Student: The target is an acylphosphatase from Bacteroidota: MEHINITISGRVQGVWFRKYTQTQAIKLGIKGFVKNLPDGSVYAEAEAEQPILDRFIAWCYVGSPLSSVKEVKWEQGDVQHFSAFEIR

The starting nanobody, numbered sequentially along its chain, is: QVQLQESGGGLVQAGGSLRLSCAASGRTRSILELGWFRQAPGKEREFVAAIARLIPDTKYVDSVKGRFTISRDNSKNTVYLEMNSLKPEDTAVYYCGASLSYREEPTRPSDYDYWGQGTQVTVSS

The two are predicted to dock like this:
């Protein structure tokens, strides 16, 4: 069980990004949340085994159909034991 | 906390080939992209090629397309640059860079967080 904090930048708000992120997370069995940040980026925290998290990070390079992802970065954080994947 | 070590440079005749290696150590799981840059005397460091760690995504500067190939071996935390059909204008110090971010256009030196010390490539006419 690992925890990642991930930030996605580009044209990523107003394009259903958070909903597509939630759908991907549920498909992969990932718990956590996703939210929009004031600077226009999308922020998520995700918990799963590392191979599953790598697939989630890779999905973030593509994003939602109408998005244009310019940058993805992540860092490891402490496990919080989320029970679901929420949009915040 | 990432260290990069380049190797494989040297002197080669025009039309020849070289393979550069960049071995990464330390917190290599945090790397999302690796790149090769080069710097000729009196010029700025320029982008050559980049490869993403998690997806099959490679990028090249136009002047090397069809001649250079970037690849990686995840089991060895090593990135390669296979250089074919070398020209005197390819003469430079080649640097490996590592980024903690994935970017759509990872072509600026400022996009990279860690660097190796470089390896000299000299192509004689």
């Amino acid at each position: 069980m690992e925890h990642i904090n991930i930030t996605i930048s580009g044209r990523v708000q107003g394009v259903w990004f958070r909903k597509y992120t939630q759908t991907q997370a549920i498909k992969l069995g990932i718990k956590g949340f996703v939210k929009n940040l004031p600077d226009g980026s999308v922020y998520a925290e995700a918990e799963a085994e590392q191979p599953i998290l790598d697939r989630f990070i890779a999905w973030c390079y593509v994003g939602s159909p109408l998005s244009s992802v310019k940058e993805v970065k992540w860092e490891q954080g402490d496990v919080q034991h989320f029970s679901a994947f929420e949009i915040r | 906390q990432v260290q990069l070590q380049e190797s494989g440079g040297g002197l080669v005749q025009a039309g020849g080939s070289l393979r550069l290696s960049c071995a990464a150590s330390g917190r290599t799981r945090s790397i999302l992209e690796l790149g090769w840059f080069r710097q000729a005397p009196g010029k700025e460091r320029e982008f050559v090629a980049a490869i993403a760690r998690l997806i099959p995504d490679t990028k090249y500067v136009d002047s090397v397309k069809g001649r250079f190939t970037i690849s990686r071996d995840n089991s060895k935390n090593t990135v390669y640059l296979e250089m074919n059909s070398l020209k005197p204008e390819d003469t430079a110090v080649y640097y490996c860079g590592a980024s903690l971010s994935y970017r759509e256009e990872p072509t600026r030196p400022s996009d990279y967080d860690y660097w190796g010390q470089g390896t000299q490539v000299t192509v004689s006419s």

Tutor: All structures and binding effects here are predictions from computer-modelled interfaces, not measurements.

Student: Briefly: p.Tyr102Thr and predicted binding?

Tutor: Impairs it. Tyr102, in the binder's CDR3 loop, rests against target Tyr61 and forms a backbone hydrogen bond with target Val72. Threonine keeps both, but probably offers Tyr61 less surface. The starting design remains the running best.

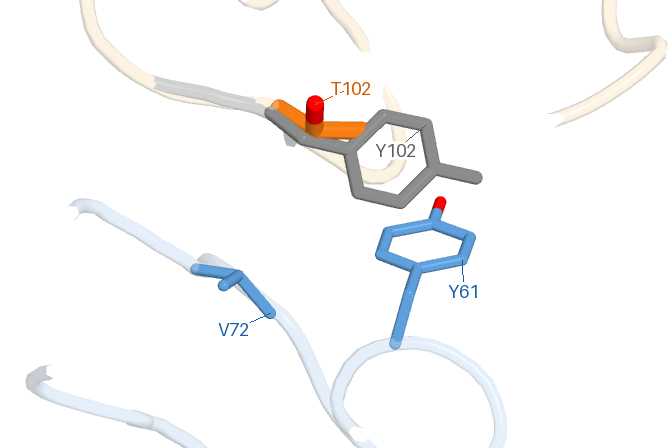
The p.Tyr102Thr site with target Tyr61 and Val72, showing the old side chain in gray, the new in orange and target residues in blue. Dashes in these pictures mark polar contacts in a single prediction; the text follows the consensus of the predictions, so the two can differ.

Student: Would you expect p.Leu32Ile to loosen this binder's hold on the target?

Tutor: Yes, the predicted hold loosens greatly. Leu32 in CDR1 lies against target Trp74, whereas the isoleucine mutant cannot be placed reliably. Isoleucine is just as hydrophobic but branches nearer the backbone, so shape may be the problem.

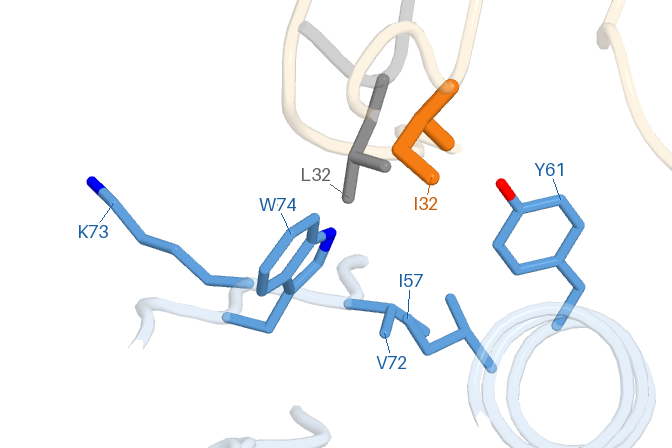
The p.Leu32Ile site with target Ile57, Tyr61 and Trp74.

Student: If we swap in p.Leu54Val with p.Glu104Pro, does the binder hold on any differently?

Tutor: Yes, it is predicted to lose hold. Binder Leu54, in CDR2, touches Asp54 and Ile57 on a target helix. Glu104 in CDR3 meets target Lys70 through a salt bridge and a backbone hydrogen bond. The mutant's position is uncertain, and this pair alone cannot tell us which mutation is responsible.

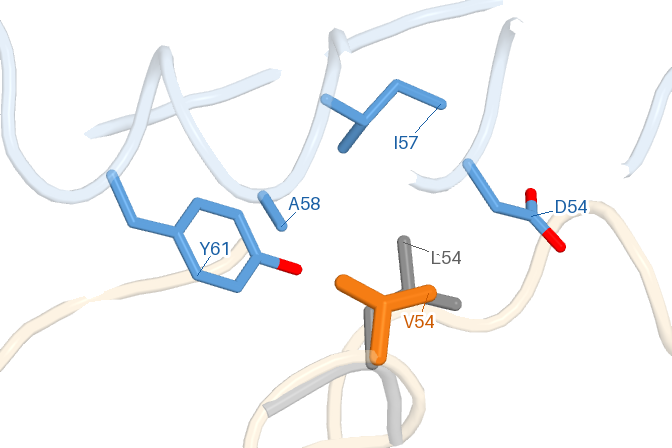
The p.Leu54Val site with target Asp54, Ile57, Ala58 and Tyr61.

Student: Briefly: what is predicted for p.Tyr102Asp with p.Arg103Gln?

Tutor: Much weaker binding, with no dependable binding arrangement. Aspartate replaces the ring beside target Tyr61 with a negative charge, and neutral glutamine cannot reproduce the salt bridge from binder Arg103 to target Glu71. Either could hurt.

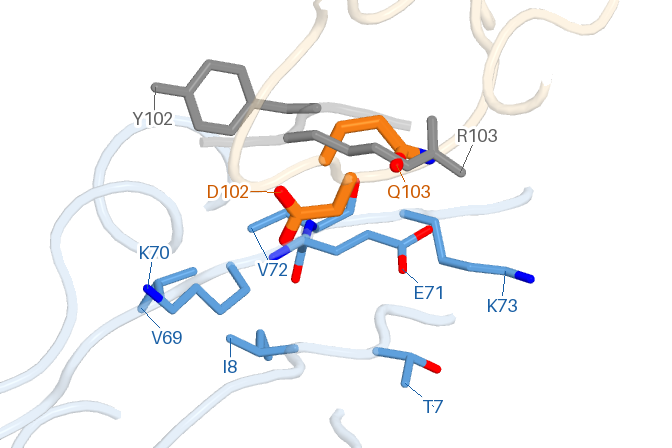
The p.Tyr102Asp and p.Arg103Gln mutant laid onto the earlier pose, with target Lys70, Glu71 and Val72.

Student: Would you expect p.Arg29Phe with p.Tyr102Trp to loosen the hold?

Tutor: No, the predicted hold tightens, and this becomes the running best. In CDR1, Phe29 gives up arginine's hydrogen bond to target Gln50 and finds no lasting partner. Trp102 keeps the Tyr61 contact and backbone bond while also lying against target Glu71 and Val72. Elsewhere, binder Ser101 gains target Lys73, while Leu32 loses target Trp74 and Ile55 loses target Ala58. The broader ring is a plausible source of the gain, but the mutations came together.

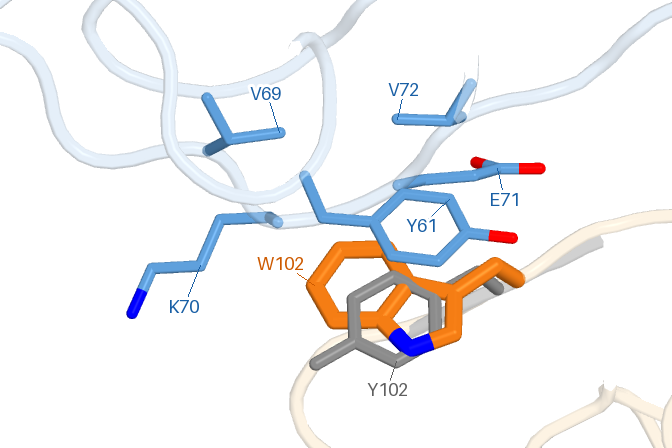
The p.Tyr102Trp site with target Tyr61, Glu71 and Val72.

Student: If we swap p.Trp102Phe into that design, does it hold on differently?

Tutor: Yes, its predicted hold is far weaker. Phenylalanine retains target Tyr61 and Val72, including the backbone bond, but loses Glu71, while binder Leu54 picks up target Ala58. That modest shift hardly explains so large a drop, but an aromatic ring alone seems insufficient.

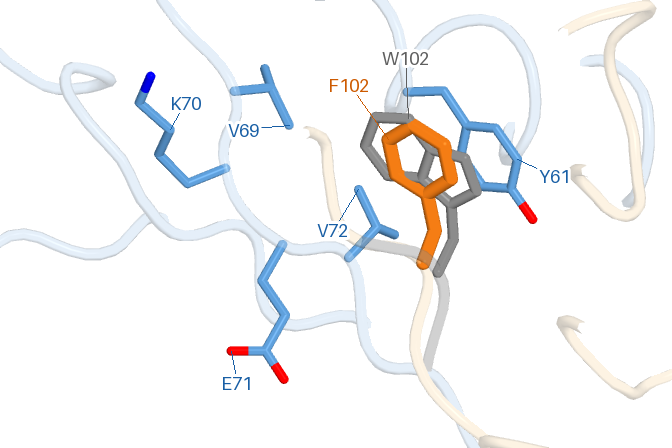
The p.Trp102Phe site with target Tyr61, Glu71 and Val72.

Student: Briefly: p.Arg103Glu and predicted binding?

Tutor: Impairs it severely, leaving the binder's placement unresolved. Arg103 lies along target Glu71 and pairs with its charge. Glutamate would put a negative charge beside another, probably turning attraction into repulsion.

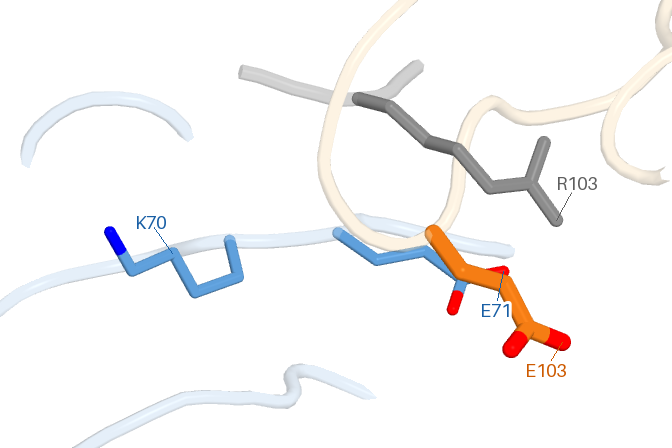
The p.Arg103Glu mutant laid onto the earlier pose, with target Lys70 and Glu71.

Student: Would you expect p.Leu54Met to loosen the hold?

Tutor: Yes, the predicted loss is large. In the running best, binder Leu54 touches target Asp54, Ile57 and Tyr61. Methionine keeps Asp54 and Tyr61 but trades Ile57 for Ala58. Its flexible, unbranched chain may fit this helix less snugly than leucine does.

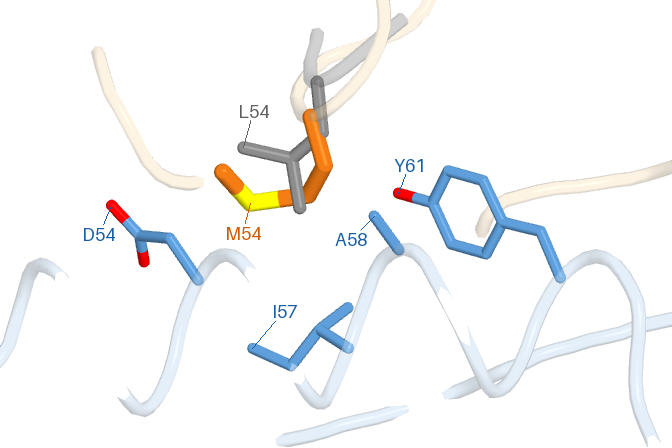
The p.Leu54Met site with target Asp54, Ile57, Ala58 and Tyr61.

Student: If we swap in p.Trp102Ile, does the hold change?

Tutor: Yes, it is predicted to weaken. Isoleucine keeps target Tyr61 and the backbone bond to Val72, but loses tryptophan's close fit against Glu71 and Val72. Binder Leu54 also loses target Tyr61, and the salt bridge from Glu104 to target Lys70 disappears. The large ring may help seat the surrounding interface.

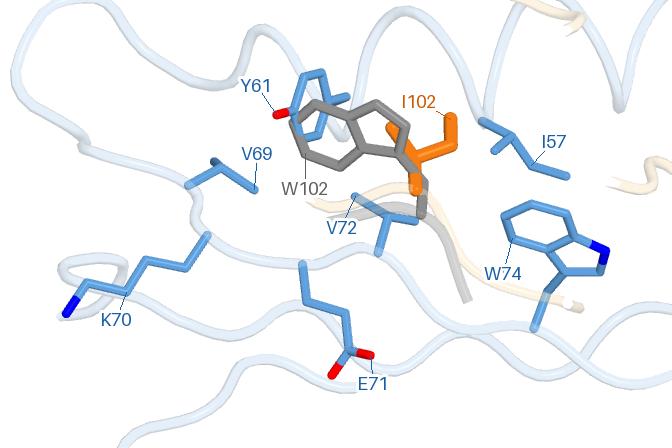
The p.Trp102Ile site with target Tyr61, Lys70, Glu71 and Val72.

Student: Briefly: p.Arg53Lys with p.Leu54Gln, and predicted binding?

Tutor: Much worse, and no trustworthy complex emerges. In the running best, Arg53 of CDR2 forms a salt bridge with target Asp54. Lysine keeps the charge but changes its reach, while glutamine brings a polar amide to leucine's place beside target Ile57 and Tyr61. Their effects cannot be separated.

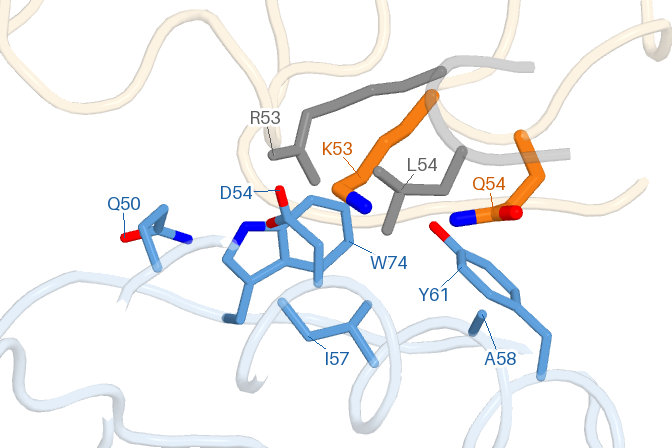
The p.Arg53Lys and p.Leu54Gln sites with target Asp54, Ile57 and Tyr61.

Student: Would you expect p.Arg53Asp with p.Ile55Leu to loosen the hold?

Tutor: Yes, the prediction is a looser hold. Binder Asp53 loses the salt bridge to target Asp54 and makes no persistent contact. Leu55 keeps isoleucine's contact with target Tyr61 and adds Ala58. Binder Leu32 regains target Trp74 and Trp102 reaches target Val69, though Ser101 loses target Lys73. The lost charge pair may outweigh the added contacts, but neither mutation is tested alone.

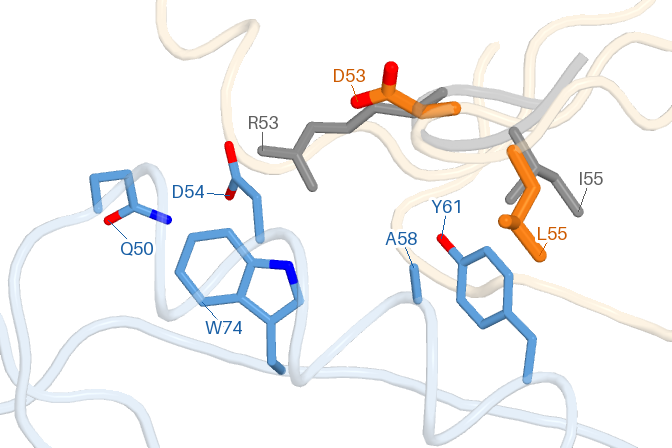
The p.Arg53Asp and p.Ile55Leu sites with target Asp54, Ala58 and Tyr61.

Student: If we swap in p.Glu33Phe, does the binder hold on differently?

Tutor: Yes, it is predicted to lose much of its hold, and where it sits becomes unclear. Glu33, in CDR1, hydrogen-bonds to target Tyr61. Phenylalanine's side chain cannot supply that bond, and its bulk may crowd the site.

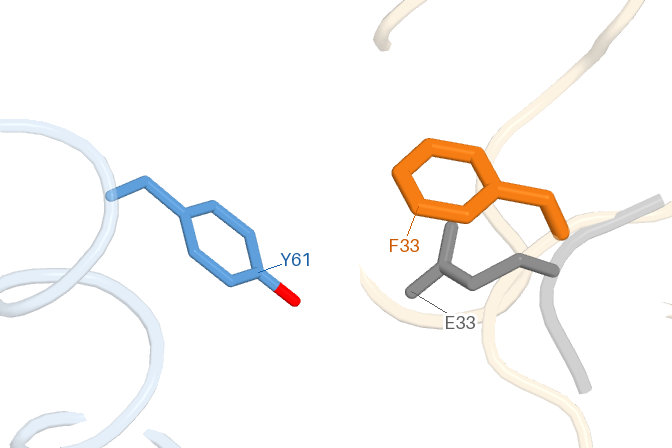
The p.Glu33Phe mutant laid onto the earlier pose, with target Tyr61.

Student: Briefly: p.Glu104Pro alone and predicted binding?

Tutor: Improves it, so it joins Phe29 and Trp102 in the running best. Proline still touches target Lys70 but gives up both the salt bridge and the backbone hydrogen bond. The contacts do not explain the gain; perhaps proline stiffens CDR3 in a suitable shape. This casts suspicion on p.Leu54Val in the earlier pair, although that was on a different background.

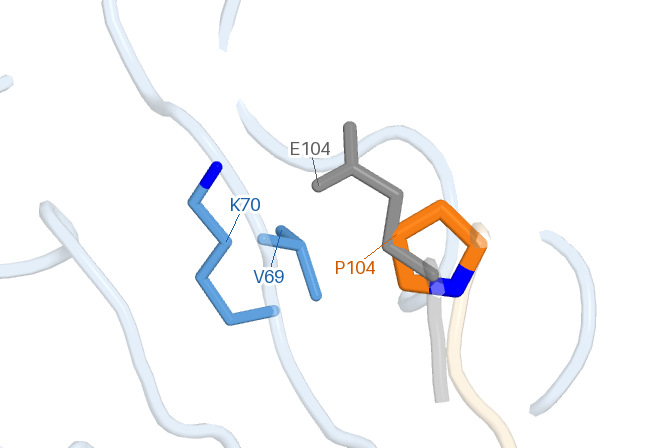
The p.Glu104Pro site with target Val69 and Lys70.

Student: With Pro104 in place, would you expect p.Arg103Glu to loosen the hold?

Tutor: Yes, the predicted hold again loosens drastically, with no credible placement. The salt bridge to target Glu71 is forfeited as before. Unlike the neighbouring charge pair at binder position 104, this one appears hard to spare, though reversing a charge is harsher than removing it.

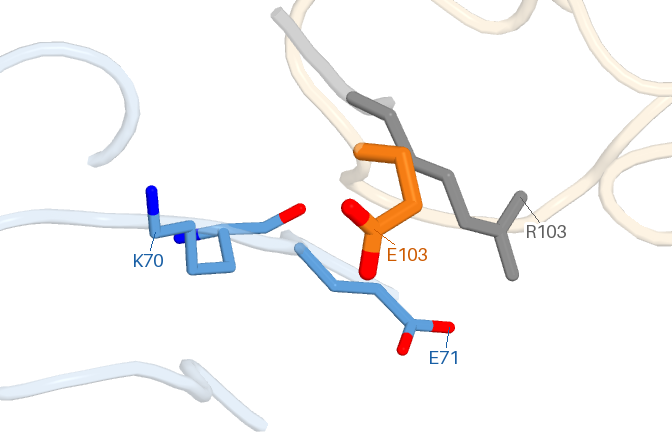
The p.Arg103Glu mutant laid onto the Pro104 design's pose, with target Lys70 and Glu71.

Student: If we swap in p.Trp102Leu, does the hold change?

Tutor: Yes, it falls sharply in the prediction. Trp102 lies against target Tyr61 and Val72 and bonds to the Val72 backbone, while the leucine mutant has no well-defined position. As with isoleucine and phenylalanine, hydrophobicity alone does not seem to replace tryptophan's broad, flat ring.

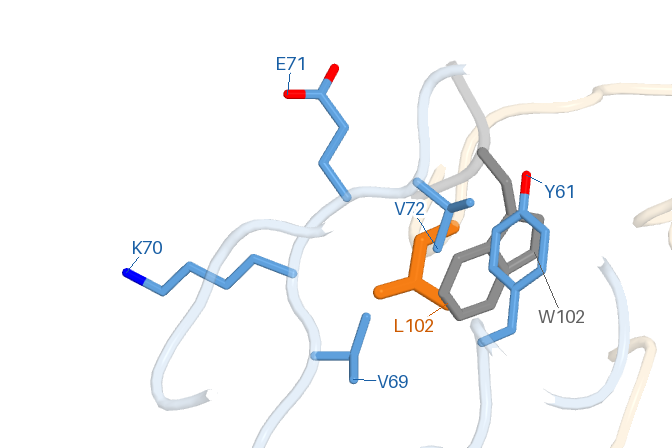
The p.Trp102Leu site with target Tyr61, Glu71 and Val72.

Student: Briefly: p.Phe29Arg and predicted binding?

Tutor: Improves it, and the restored arginine is carried forward in the running best. Phe29 had no consistent partner. Arg29 now forms a salt bridge with target Glu2 and lies against target Trp74, rather than meeting Gln50 as it did at the start. Binder Leu54 loses target Tyr61, but arginine's long, charged side chain probably more than compensates.

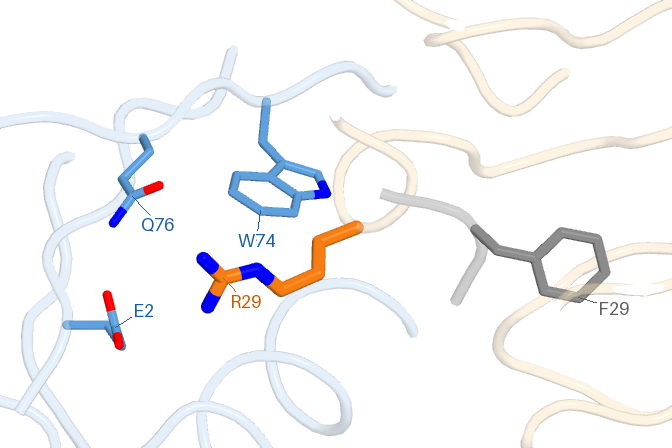
The p.Phe29Arg site, with the old binder laid onto the new pose beside target Glu2, Trp74 and Gln76.

Student: Would you expect p.Ile55Thr with p.Leu100Ala to loosen the hold?

Tutor: No, the predicted hold is about the same, so the running best stays. Thr55 touches target Tyr61 as isoleucine did. In CDR3, both Leu100 and Ala100 only graze target Val72, Lys73 and Trp74. Binder Arg29 gains a hydrogen bond to target Gln76, and Trp102 reaches target Val69. Both mutated positions seem tolerant, unless opposing effects cancel.

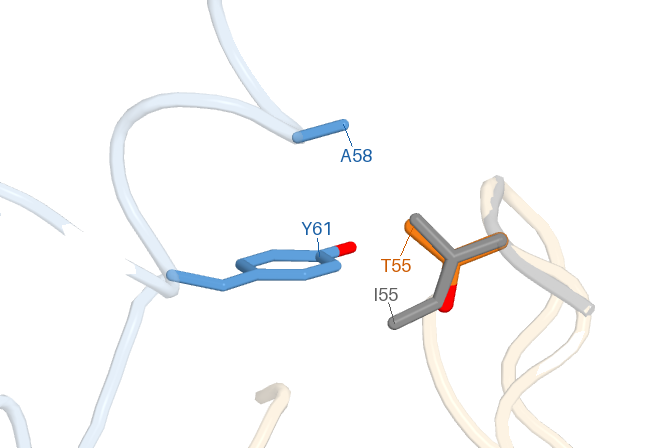
The p.Ile55Thr site with target Ala58 and Tyr61.

Student: If we swap in p.Leu32Arg, does the binder hold on differently?

Tutor: Yes, it is predicted to lose hold. In the running best, Leu32 nestles against target Ile57 and Trp74. Arginine keeps Trp74 and hydrogen-bonds to its backbone, and binder Leu54 regains target Tyr61, but the contact between position 32 and Ile57 goes. Together with the isoleucine result, this suggests a site suited to leucine's particular hydrophobic shape.

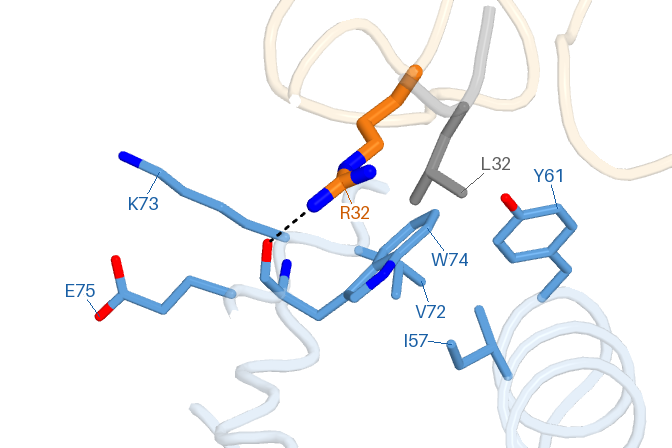
The p.Leu32Arg site with target Ile57, Tyr61 and Trp74.

Student: Which design comes out best overall?

Tutor: The one carrying p.Tyr102Trp and p.Glu104Pro, with position 29 back to arginine. It is predicted to bind far better than the start, and its interface is modelled with confidence: QVQLQESGGGLVQAGGSLRLSCAASGRTRSILELGWFRQAPGKEREFVAAIARLIPDTKYVDSVKGRFTISRDNSKNTVYLEMNSLKPEDTAVYYCGASLSWRPEPTRPSDYDYWGQGTQVTVSS

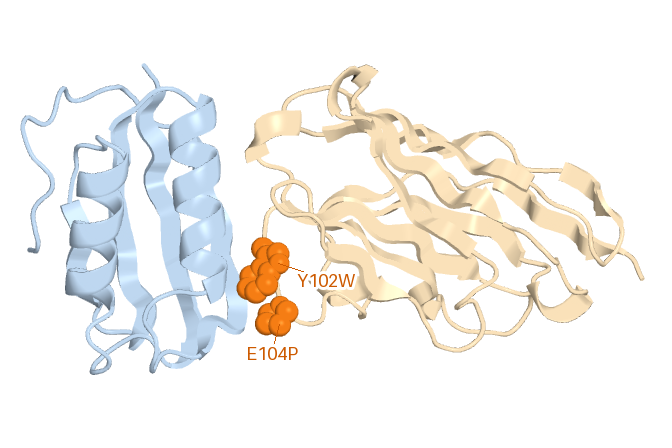
The final complex, with the target in pale blue, the binder in pale orange and side chains that differ from the start as orange spheres.

Student: What does this target want from a binder?

Tutor: The predictions favor CDR3 lying along the target strand from Lys70 to Val72. Binder position 102 does best as tryptophan, against target Tyr61 and backbone-bonded to Val72. Target Glu71 takes a hydrogen bond from binder Ser101 and a salt bridge from Arg103. Beside target Lys70, proline at 104 is preferred to glutamate.

In the other loops, they favor leucine at 32 against target Ile57 and Trp74, leucine at 54 against target Asp54 and Ile57, and arginine at 29 reaching target Glu2 and Trp74. Binder Glu33 is worth keeping as a polar partner for target Tyr61. So, probably, is Arg53 for target Asp54, though it was only changed in pairs. Positions 55 and 100 look more forgiving.

The predictions argue against a negative charge facing target Glu71, a smaller side chain at binder position 102, and phenylalanine at 29 or 33. They also discourage treating hydrophobic residues as interchangeable, since even isoleucine at 32 or methionine at 54 costs a great deal of predicted binding.